Researcher: The target is the kinase domain of human serine/threonine-protein kinase TAO2.

Target sequence: FSDLREIGHGSFGAVYFARDVRNSEVVAIKKMSYSGKQSNEKWQDIIKEVRFLQKLRHPNTIQYRGCYLREHTAWLVMEYCLGSASDLLEVHKKPLQEVEIAAVTHGALQGLAYLHSHNMIHRDVKAGNILLSEPGLVKLGDFGSASIMAPANSFVGTPYWMAPEVILAMDEGQYDGKVDVWSLGITCIELAERKPPLFNMNAMSALYHIAQNESPVLQSGHWSEYFRNFVDSCLQKIPQDRPTSEVLLKHRFV

Starting minibinder: MRFSAGERVTEATVEIDEDGTWTFRYLVNGEWEPLKGNLKSETDRKLLKALMRLFEELVEEQRRQ

Computed backbone of the complex, before any changes:
């Protein structure tokens, strides 16, 4: 690989842009360390993500290319994307326009419908994990939290985007792919308002209010009724009242 | 548990009043934050259990890091 440049990082390591010298194709590389304390747990997390990625075959999910081991570091190679929906917010310092939110949401929703039809759950849908390959082409990324078996029961996700049932199920409950529908609704608000609801709170307090409060709504009055209805549908607190990803694909907003 | 460790959580208390109102307080970044509910609500009972479990897991995770 050549032209390696860091484009982000997480708890395991950094994400890089690189060029594959064999075919000149540009790829993204996630370096994940499994050395030091808890090395076995780190290794198991790496294996889980790789196995999940190997199963994905869809235009709206990031394409796995390979995994290579070097010096207690796994190099997870994936197709390159220009940036995330979160990067658009950061570069422009403004909310996205409604037509842009619809396009991003539609692509992400197609990816979610694919996952859900295979009993898979993403569990960490947010603007930072919705990747932009080219104009109009959107891909779900970062499957480090994903589950290959619905229903699931572990407490996983990013606090401000978590569905209420994930929080309330912590002791003895289960949840399914509708948690990704909730998180997509929160992501719509994130794209419209540059941050998710409750972002000014400590994470534990935010989780409390997600479970306790009525569903968040779009704050501004200038969004279309189709967009408001889509968000309100995603953010039904009771999962049985929340539409599936497949049903939402038919929504007028997307 | 997979959420960010930008906040240090060290202590928590629970108080329950005669009318069933509970107050969960936790110490985060040097300040106490209160969260309230009522035992008469099933959702609030589940939420109190979740807060207590979440606090324990955060402290355990911070101890390992």
């Amino acid at each position: 690989f050549s032209d390696l440049r860091e484009i982000g990082h997480g708890s395991f390591g950094a994400v890089y842009f690189a060029r594959d010298v064999r075919n000149s194709e540009v790829v993204a590389i996630k370096k994940m360390s499994y050395s030091g304390k808890q090395s076995n747990e780190k290794w198991q997390d790496i294996i889980k993500e790789v196995r999940f990625l190997q199963k994905l075959r869809h235009p709206n999910t990031i394409q796995y290319r390979g995994c290579y081991l070097r010096e207690h570091t796994a190099w997870l190679v994936m197709e390159y994307c220009l940036g995330s929906a979160s990067d658009l917010l950061e570069v422009h310092k403004k909310p996205l326009q409604e037509v842009e939110i619809a396009a991003v949401t539609h692509g992400a929703l197609q990816g979610l419908a694919y996952l859900h039809s295979h009993n898979m759950i993403h569990r960490d849908v947010k603007a930072g994990n919705i990747l932009l390959s080219e104009p109009g082409l959107v891909k779900l990324g970062d499957f480090g939290s994903a589950s290959i078996m619905a229903p699931a029961n572990s407490f996983v996700g990013t606090p401000y985007w978590m569905a209420p049932e994930v929080i309330l199920a912590m002791d003895e409950g289960q949840y399914d792919g509708k948690v990704d529908v909730w998180s997509l609704g929160i992501t719509c608000i994130e794209l419209a308002e540059r941050k998710p609801p409750l972002f000014n709170m400590n994470a534990m307090s935010a989780l409390y209010h997600i479970a306790q409060n009525e569903s968040p709504v779009l704050q501004s009055g200038h969004w279309s009724e189709y967009f408001r209805n889509f968000v309100d549908s995603c953010l039904q607190k009771i999962p049985q009242d929340r539409p599936t990803s497949e049903v939402l694909l038919k929504h007028r907003f997307v | 548990m997979r959420f960010s460790a930008g906040e240090r959580v060290t202590e928590a208390t629970v108080e329950i009043d005669e009318d069933g109102t509970w107050t969960f307080r936790y110490l985060v970044n040097g300040e106490w934050e209160p969260l309230k509910g009522n035992l008469k609500s099933e959702t609030d009972r589940k939420l109190l259990k979740a807060l207590m479990r979440l606090f324990e897991e955060l402290v355990e995770e911070q101890r390992r890091q």

Modeller: All structures and binding effects discussed here are computed predictions, not experimental findings.

Researcher: What happens with leucine in place of Tyr26 and isoleucine in place of Val28, on the binder's second strand?

Modeller: Predicted affinity is much lower. Leu26 still lies against target Met204, and Ile28 against target Asn202, but leucine lacks the hydroxyl that hydrogen-bonds to the side chain and backbone of target Ser205. That loss is the likely cause, though neither substitution is isolated.

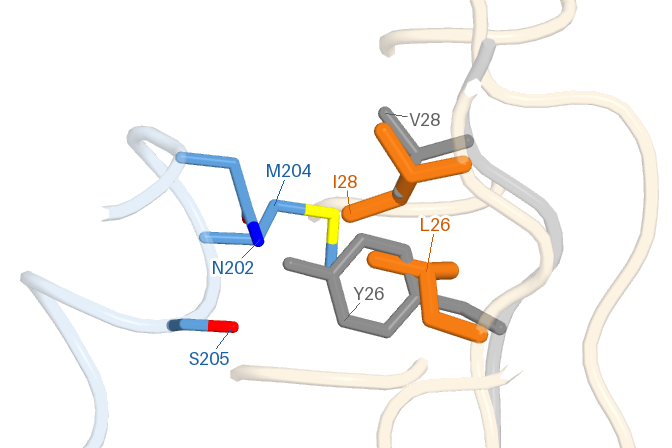
Leucine in place of Tyr26 and isoleucine in place of Val28, old side chains gray and new orange, with target Asn202, Met204 and Ser205 blue. Here and below, any dashes link polar atoms that lie close in one sampled model; the discussion ignores those that don't recur across predictions.

Researcher: And lysine in place of Arg2 in the binder's opening loop, with glycine in place of Asp44 in its helix?

Modeller: The pair is predicted to be harmless, without gain. At position 2, a salt bridge to target Asp45 gives way to hydrogen bonds with the backbone of target Gly144, Phe155 and Gly157, perhaps an even trade. Asp44 has little contact to lose. The starting sequence remains the working design.

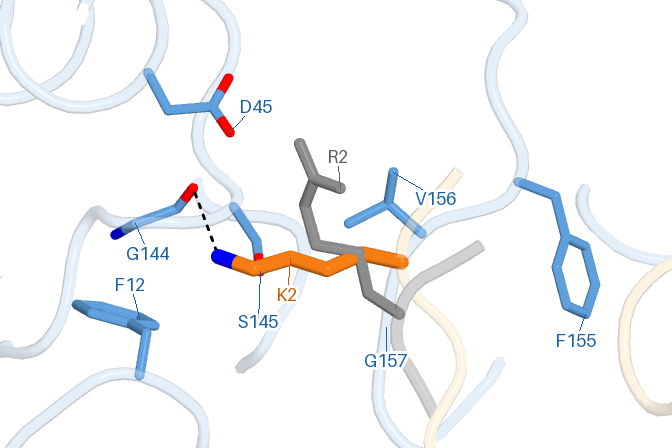
Lysine in place of Arg2, with target Asp45, Gly144, Phe155 and Gly157.

Researcher: What about arginine in place of Phe55 and valine in place of Glu57, both in the helix?

Modeller: They are predicted to be very harmful. The original residues only graze target Met204 and Met170, respectively, and this design has no reliable bound arrangement. The contacts don't explain it; losing phenylalanine might disturb the binder's own packing.

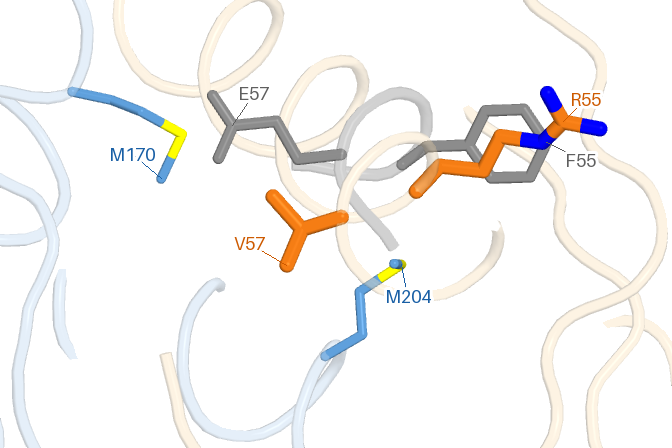
Arginine in place of Phe55 and valine in place of Glu57, with target Met170 and Met204.

Researcher: How does the design with threonine in place of Val28 and, in the helix, methionine in place of Leu51 fare?

Modeller: Its predicted affinity is lower. Met51 keeps target Tyr208 and also reaches Met204, but Thr28 hardly meets target Asn202, and binder Glu33 loses its hydrogen bond there. The loosening around Asn202 may outweigh the added contact.

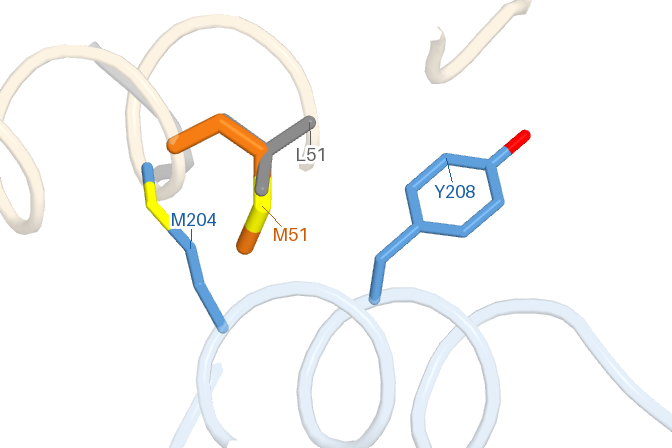
Methionine in place of Leu51, with target Met204 and Tyr208.

Researcher: And tyrosine in place of Phe24 with isoleucine in place of Tyr26, on the second strand?

Modeller: Predicted affinity is far lower. Both original rings rest on target Met204, with Tyr26 also bonding to target Ser205, whereas the altered binder cannot be placed with confidence. This fits a need for Tyr26, though the new hydroxyl at 24 may also hurt.

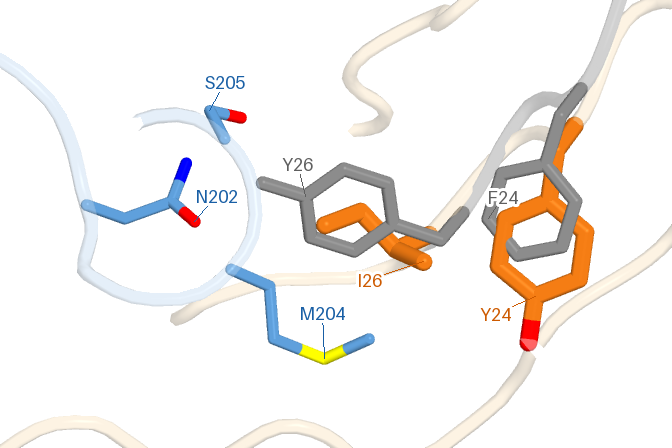
Isoleucine in place of Tyr26 and tyrosine in place of Phe24, with target Asn202, Met204 and Ser205.

Researcher: What if lysine in place of Arg2 comes with tyrosine in place of Arg8, another loop residue?

Modeller: Predicted affinity is about the same. The salt bridge to target Asp45 goes, binder Phe3 leaves target Phe155, and position 8 makes no lasting contact either way. That bridge appears dispensable.

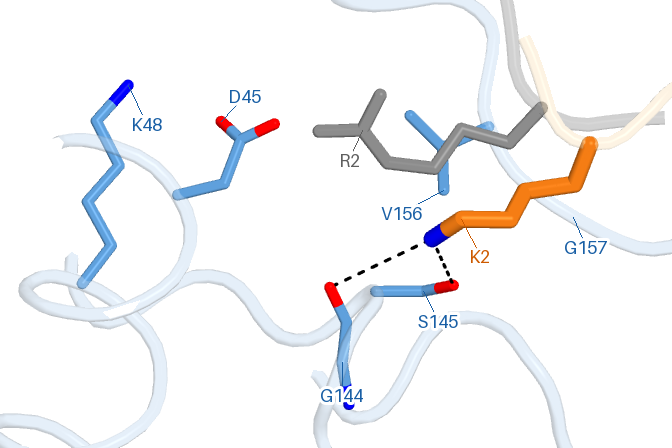
Lysine in place of Arg2, with target Asp45, Ser145, Val156 and Gly157.

Researcher: What does glutamate in place of both Val28 and Leu51 do?

Modeller: It is predicted to be severely harmful. Val28 normally sits against target Asn202 and Leu51 against target Tyr208; with glutamates, no dependable complex emerges. Burying charges where nonpolar side chains fit is probably costly.

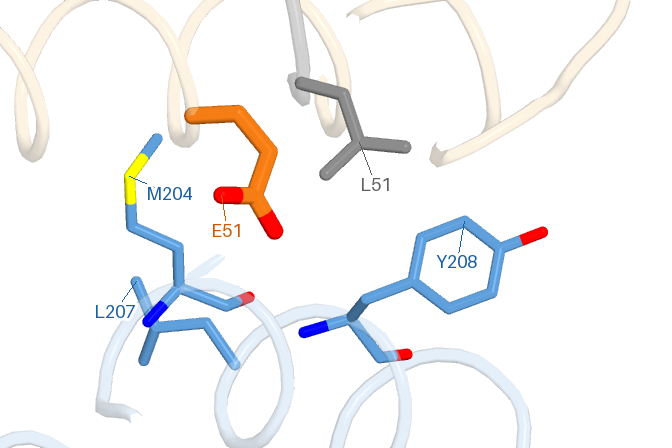
Glutamate in place of Leu51, with target Met204, Leu207 and Tyr208.

Researcher: And histidine in place of Arg2, with isoleucine in place of its neighbour Phe3?

Modeller: Predicted affinity is essentially unchanged. His2 only brushes target Gly157, and Ile3 gives up phenylalanine's contacts with target Phe155, Pro159 and Leu207. Binder Leu58 now meets target Met204, which may compensate.

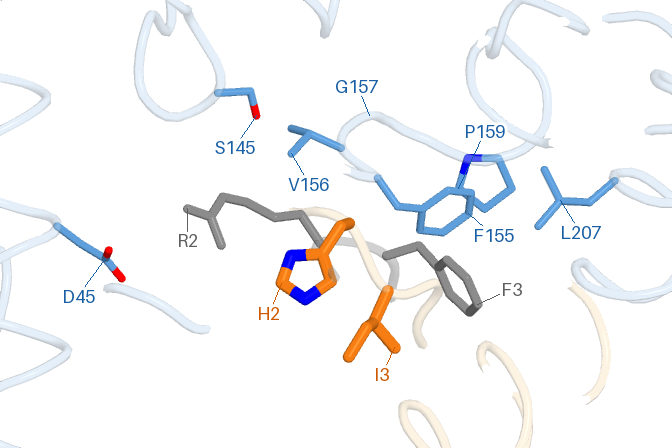
Histidine in place of Arg2 and isoleucine in place of Phe3, with target Phe155, Gly157, Pro159 and Leu207.

Researcher: How about asparagine in place of both Glu7, in the loop, and Arg64, at the helix end?

Modeller: That is predicted to be harmful. Glu7 lies against target Asn202 and Ala203 and hydrogen-bonds to the latter's backbone; the shorter Asn7 bonds only to Asn202. Position 64 scarcely touches the target in either form, but loses a positive charge near target Glu41. Either change could contribute.

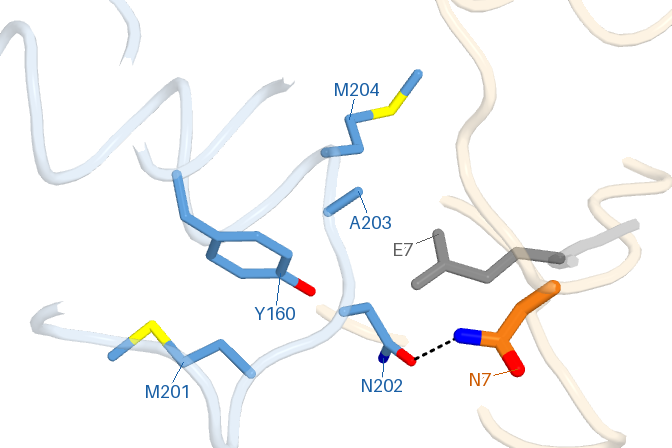
Asparagine in place of Glu7, with target Asn202 and Ala203.

Researcher: And isoleucine in place of Phe55, with methionine in place of Arg64?

Modeller: Predicted affinity is much lower. Ile55 sits more snugly on target Met204, and Met64 on target Gln38, than their predecessors do, so interface packing doesn't account for it. The binder may need the Phe55 ring internally, or arginine's charge near target Glu41.

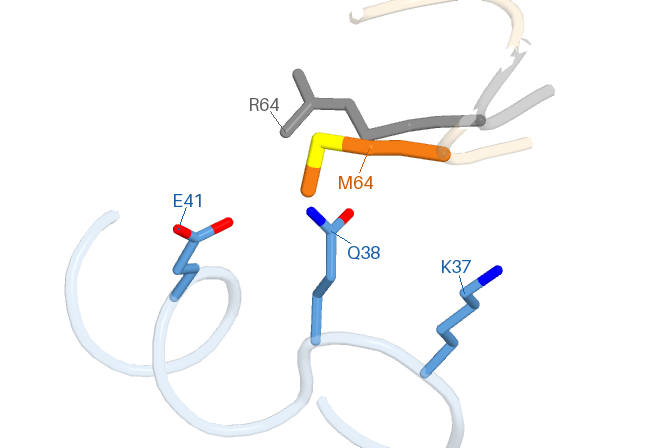
Methionine in place of Arg64, with target Lys37, Gln38 and Glu41.

Researcher: What happens with isoleucine in place of both Leu54 and Glu57, in the helix?

Modeller: Predicted affinity is higher, and this replaces the starting sequence as the working design. Ile54 keeps leucine's contacts with target Phe155 and Met170 and adds Met204 and Leu207. Ile57 settles on Phe155, whereas glutamate only skims Met170, and binder Met1 gains target Met162. Together they seem to cover this hydrophobic patch more fully.

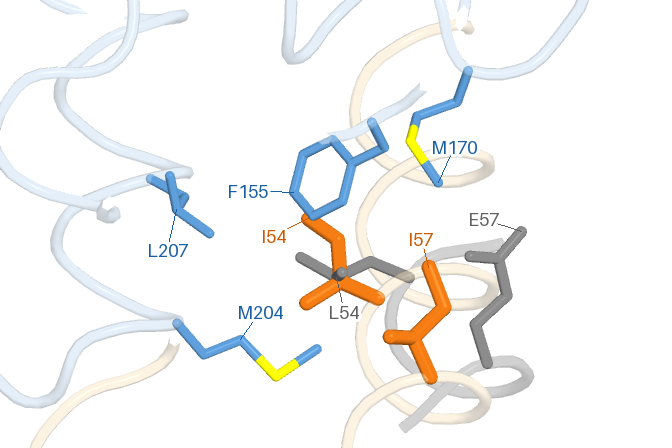
Isoleucine in place of Leu54 and Glu57, with target Phe155, Met170, Met204 and Leu207.

Researcher: What about lysine in place of Arg2 with proline in place of Ser4, in the opening loop?

Modeller: The pair is predicted to be helpful, and both join the working design. With the two isoleucines present, Arg2 already forms salt bridges to target Asp124 and Asp142 and a backbone hydrogen bond to Gly157. Lys2 keeps these and also nestles against target Asp124 and Thr158. Pro4 rests on target Ala203, where serine has no lasting contact, and binder Met1 gains target Val156 and Gly157. Since lysine brings no gain in its earlier pairings, proline stiffening the loop is a plausible reason, though it isn't isolated.

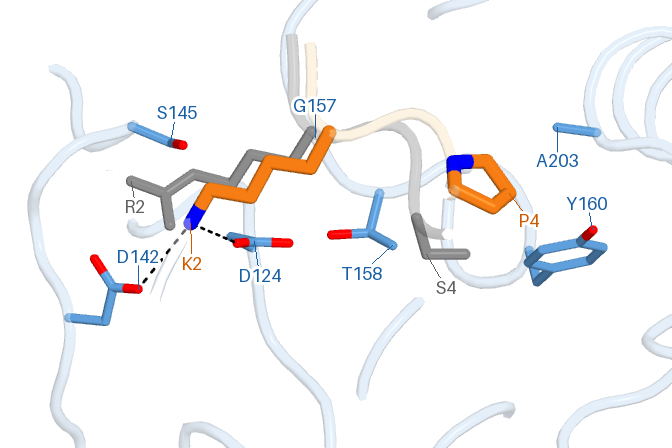
Lysine in place of Arg2 and proline in place of Ser4, with target Asp124, Asp142, Gly157, Thr158 and Ala203.

Researcher: And leucine in place of Met1 with tyrosine in place of Val9, both loop residues?

Modeller: This design has far lower predicted affinity. Met1 spreads across target Phe155, Val156, Gly157, Pro159 and Met162, while branched leucine keeps only Phe155. Tyr9 lies against target Met204 and bonds to its backbone, but the strands' contacts shift: binder Tyr26 trades its bond to the target Ser205 backbone for one to Asn202, which binder Val28 and Glu33 lose. Either disturbance could outweigh the gains.

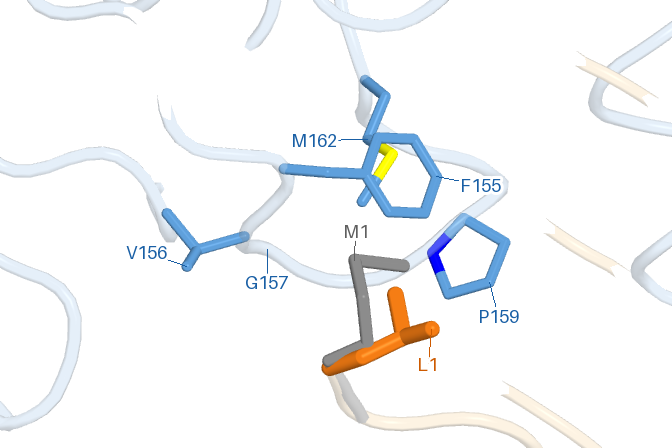
Leucine in place of Met1, with target Phe155, Val156, Gly157, Pro159 and Met162.

Researcher: How about asparagine in place of Thr21, on the second strand, and isoleucine in place of Leu58, in the helix?

Modeller: They are predicted to be helpful, and the working design takes both. Position 21 has no stable contact with the target before or after, and both Leu58 and Ile58 lie against target Met204. The contacts leave the gain unexplained.

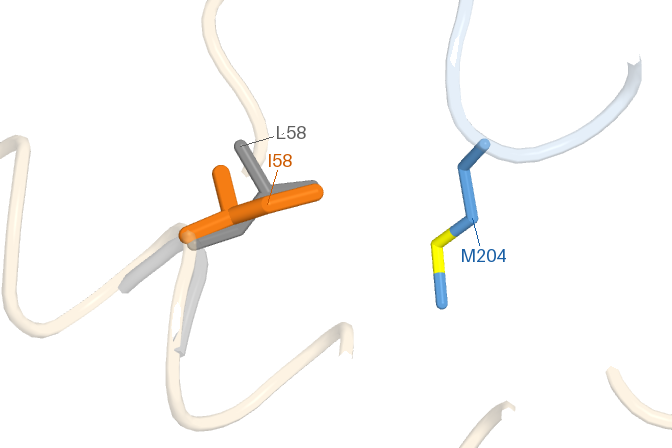
Isoleucine in place of Leu58, with target Met204.

Researcher: What does phenylalanine in place of Pro4 do, with tyrosine in place of Phe24?

Modeller: The combination is predicted to be very harmful. Phe4 loses proline's contact with target Ala203, and Tyr24 only grazes target Met204, where phenylalanine sits firmly. Binder Leu51 also leaves Met204, and binder Glu33 loses its bonds to target Asn202 and Ser205. Both designs containing Tyr24 fare badly, suggesting that a hydroxyl fits poorly there, although each carries another substitution.

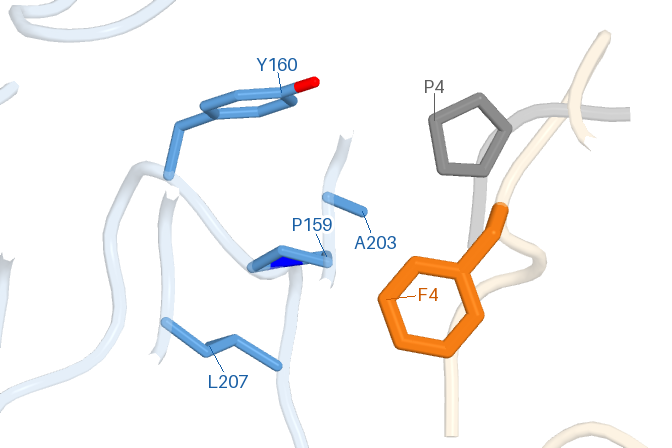
Phenylalanine in place of Pro4, with target Pro159, Tyr160, Ala203 and Leu207.

Researcher: Which design is best overall?

Modeller: The one carrying Lys2, Pro4, Asn21, Ile54, Ile57 and Ile58. Its predicted affinity is far higher than the starting binder's, and its interface is modelled with confidence.

Final sequence: MKFPAGERVTEATVEIDEDGNWTFRYLVNGEWEPLKGNLKSETDRKLLKALMRIFEIIVEEQRRQ

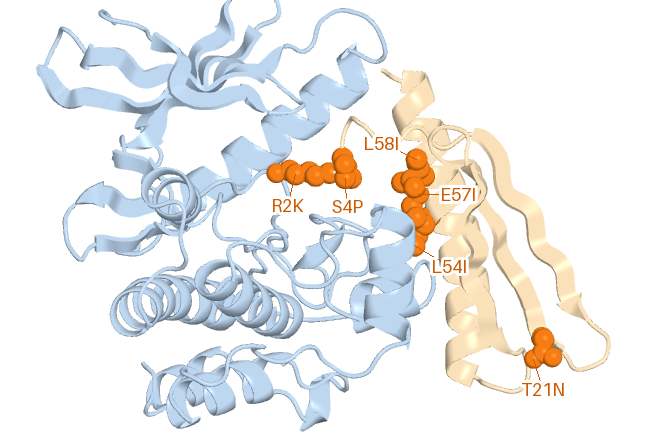
The final complex, target pale blue and binder pale orange, with side chains that differ from the start as orange spheres.

Researcher: What does this target want from a binder?

Modeller: The predictions favor nonpolar cover for target Phe155, Met170, Met204, Leu207 and Tyr208, supplied by binder Phe24, Leu51 and isoleucines at 54, 57 and 58. Beside that patch, target Asn202, Ala203 and Ser205 suit hydrogen bonds from binder Glu7, Tyr26 and Glu33, with a small nonpolar residue at 28. In the opening loop, they favor flexible Met1, proline at 4 and lysine at 2 facing target Asp124 and Asp142, although positions 2 and 3 tolerate change in the starting design.

They disfavor aliphatic replacements for Tyr26, a hydroxyl at 24, negative charges at 28 and 51, and giving up Phe55 or Arg64. Because the substitutions all come in pairs, each preference at a single position remains an inference.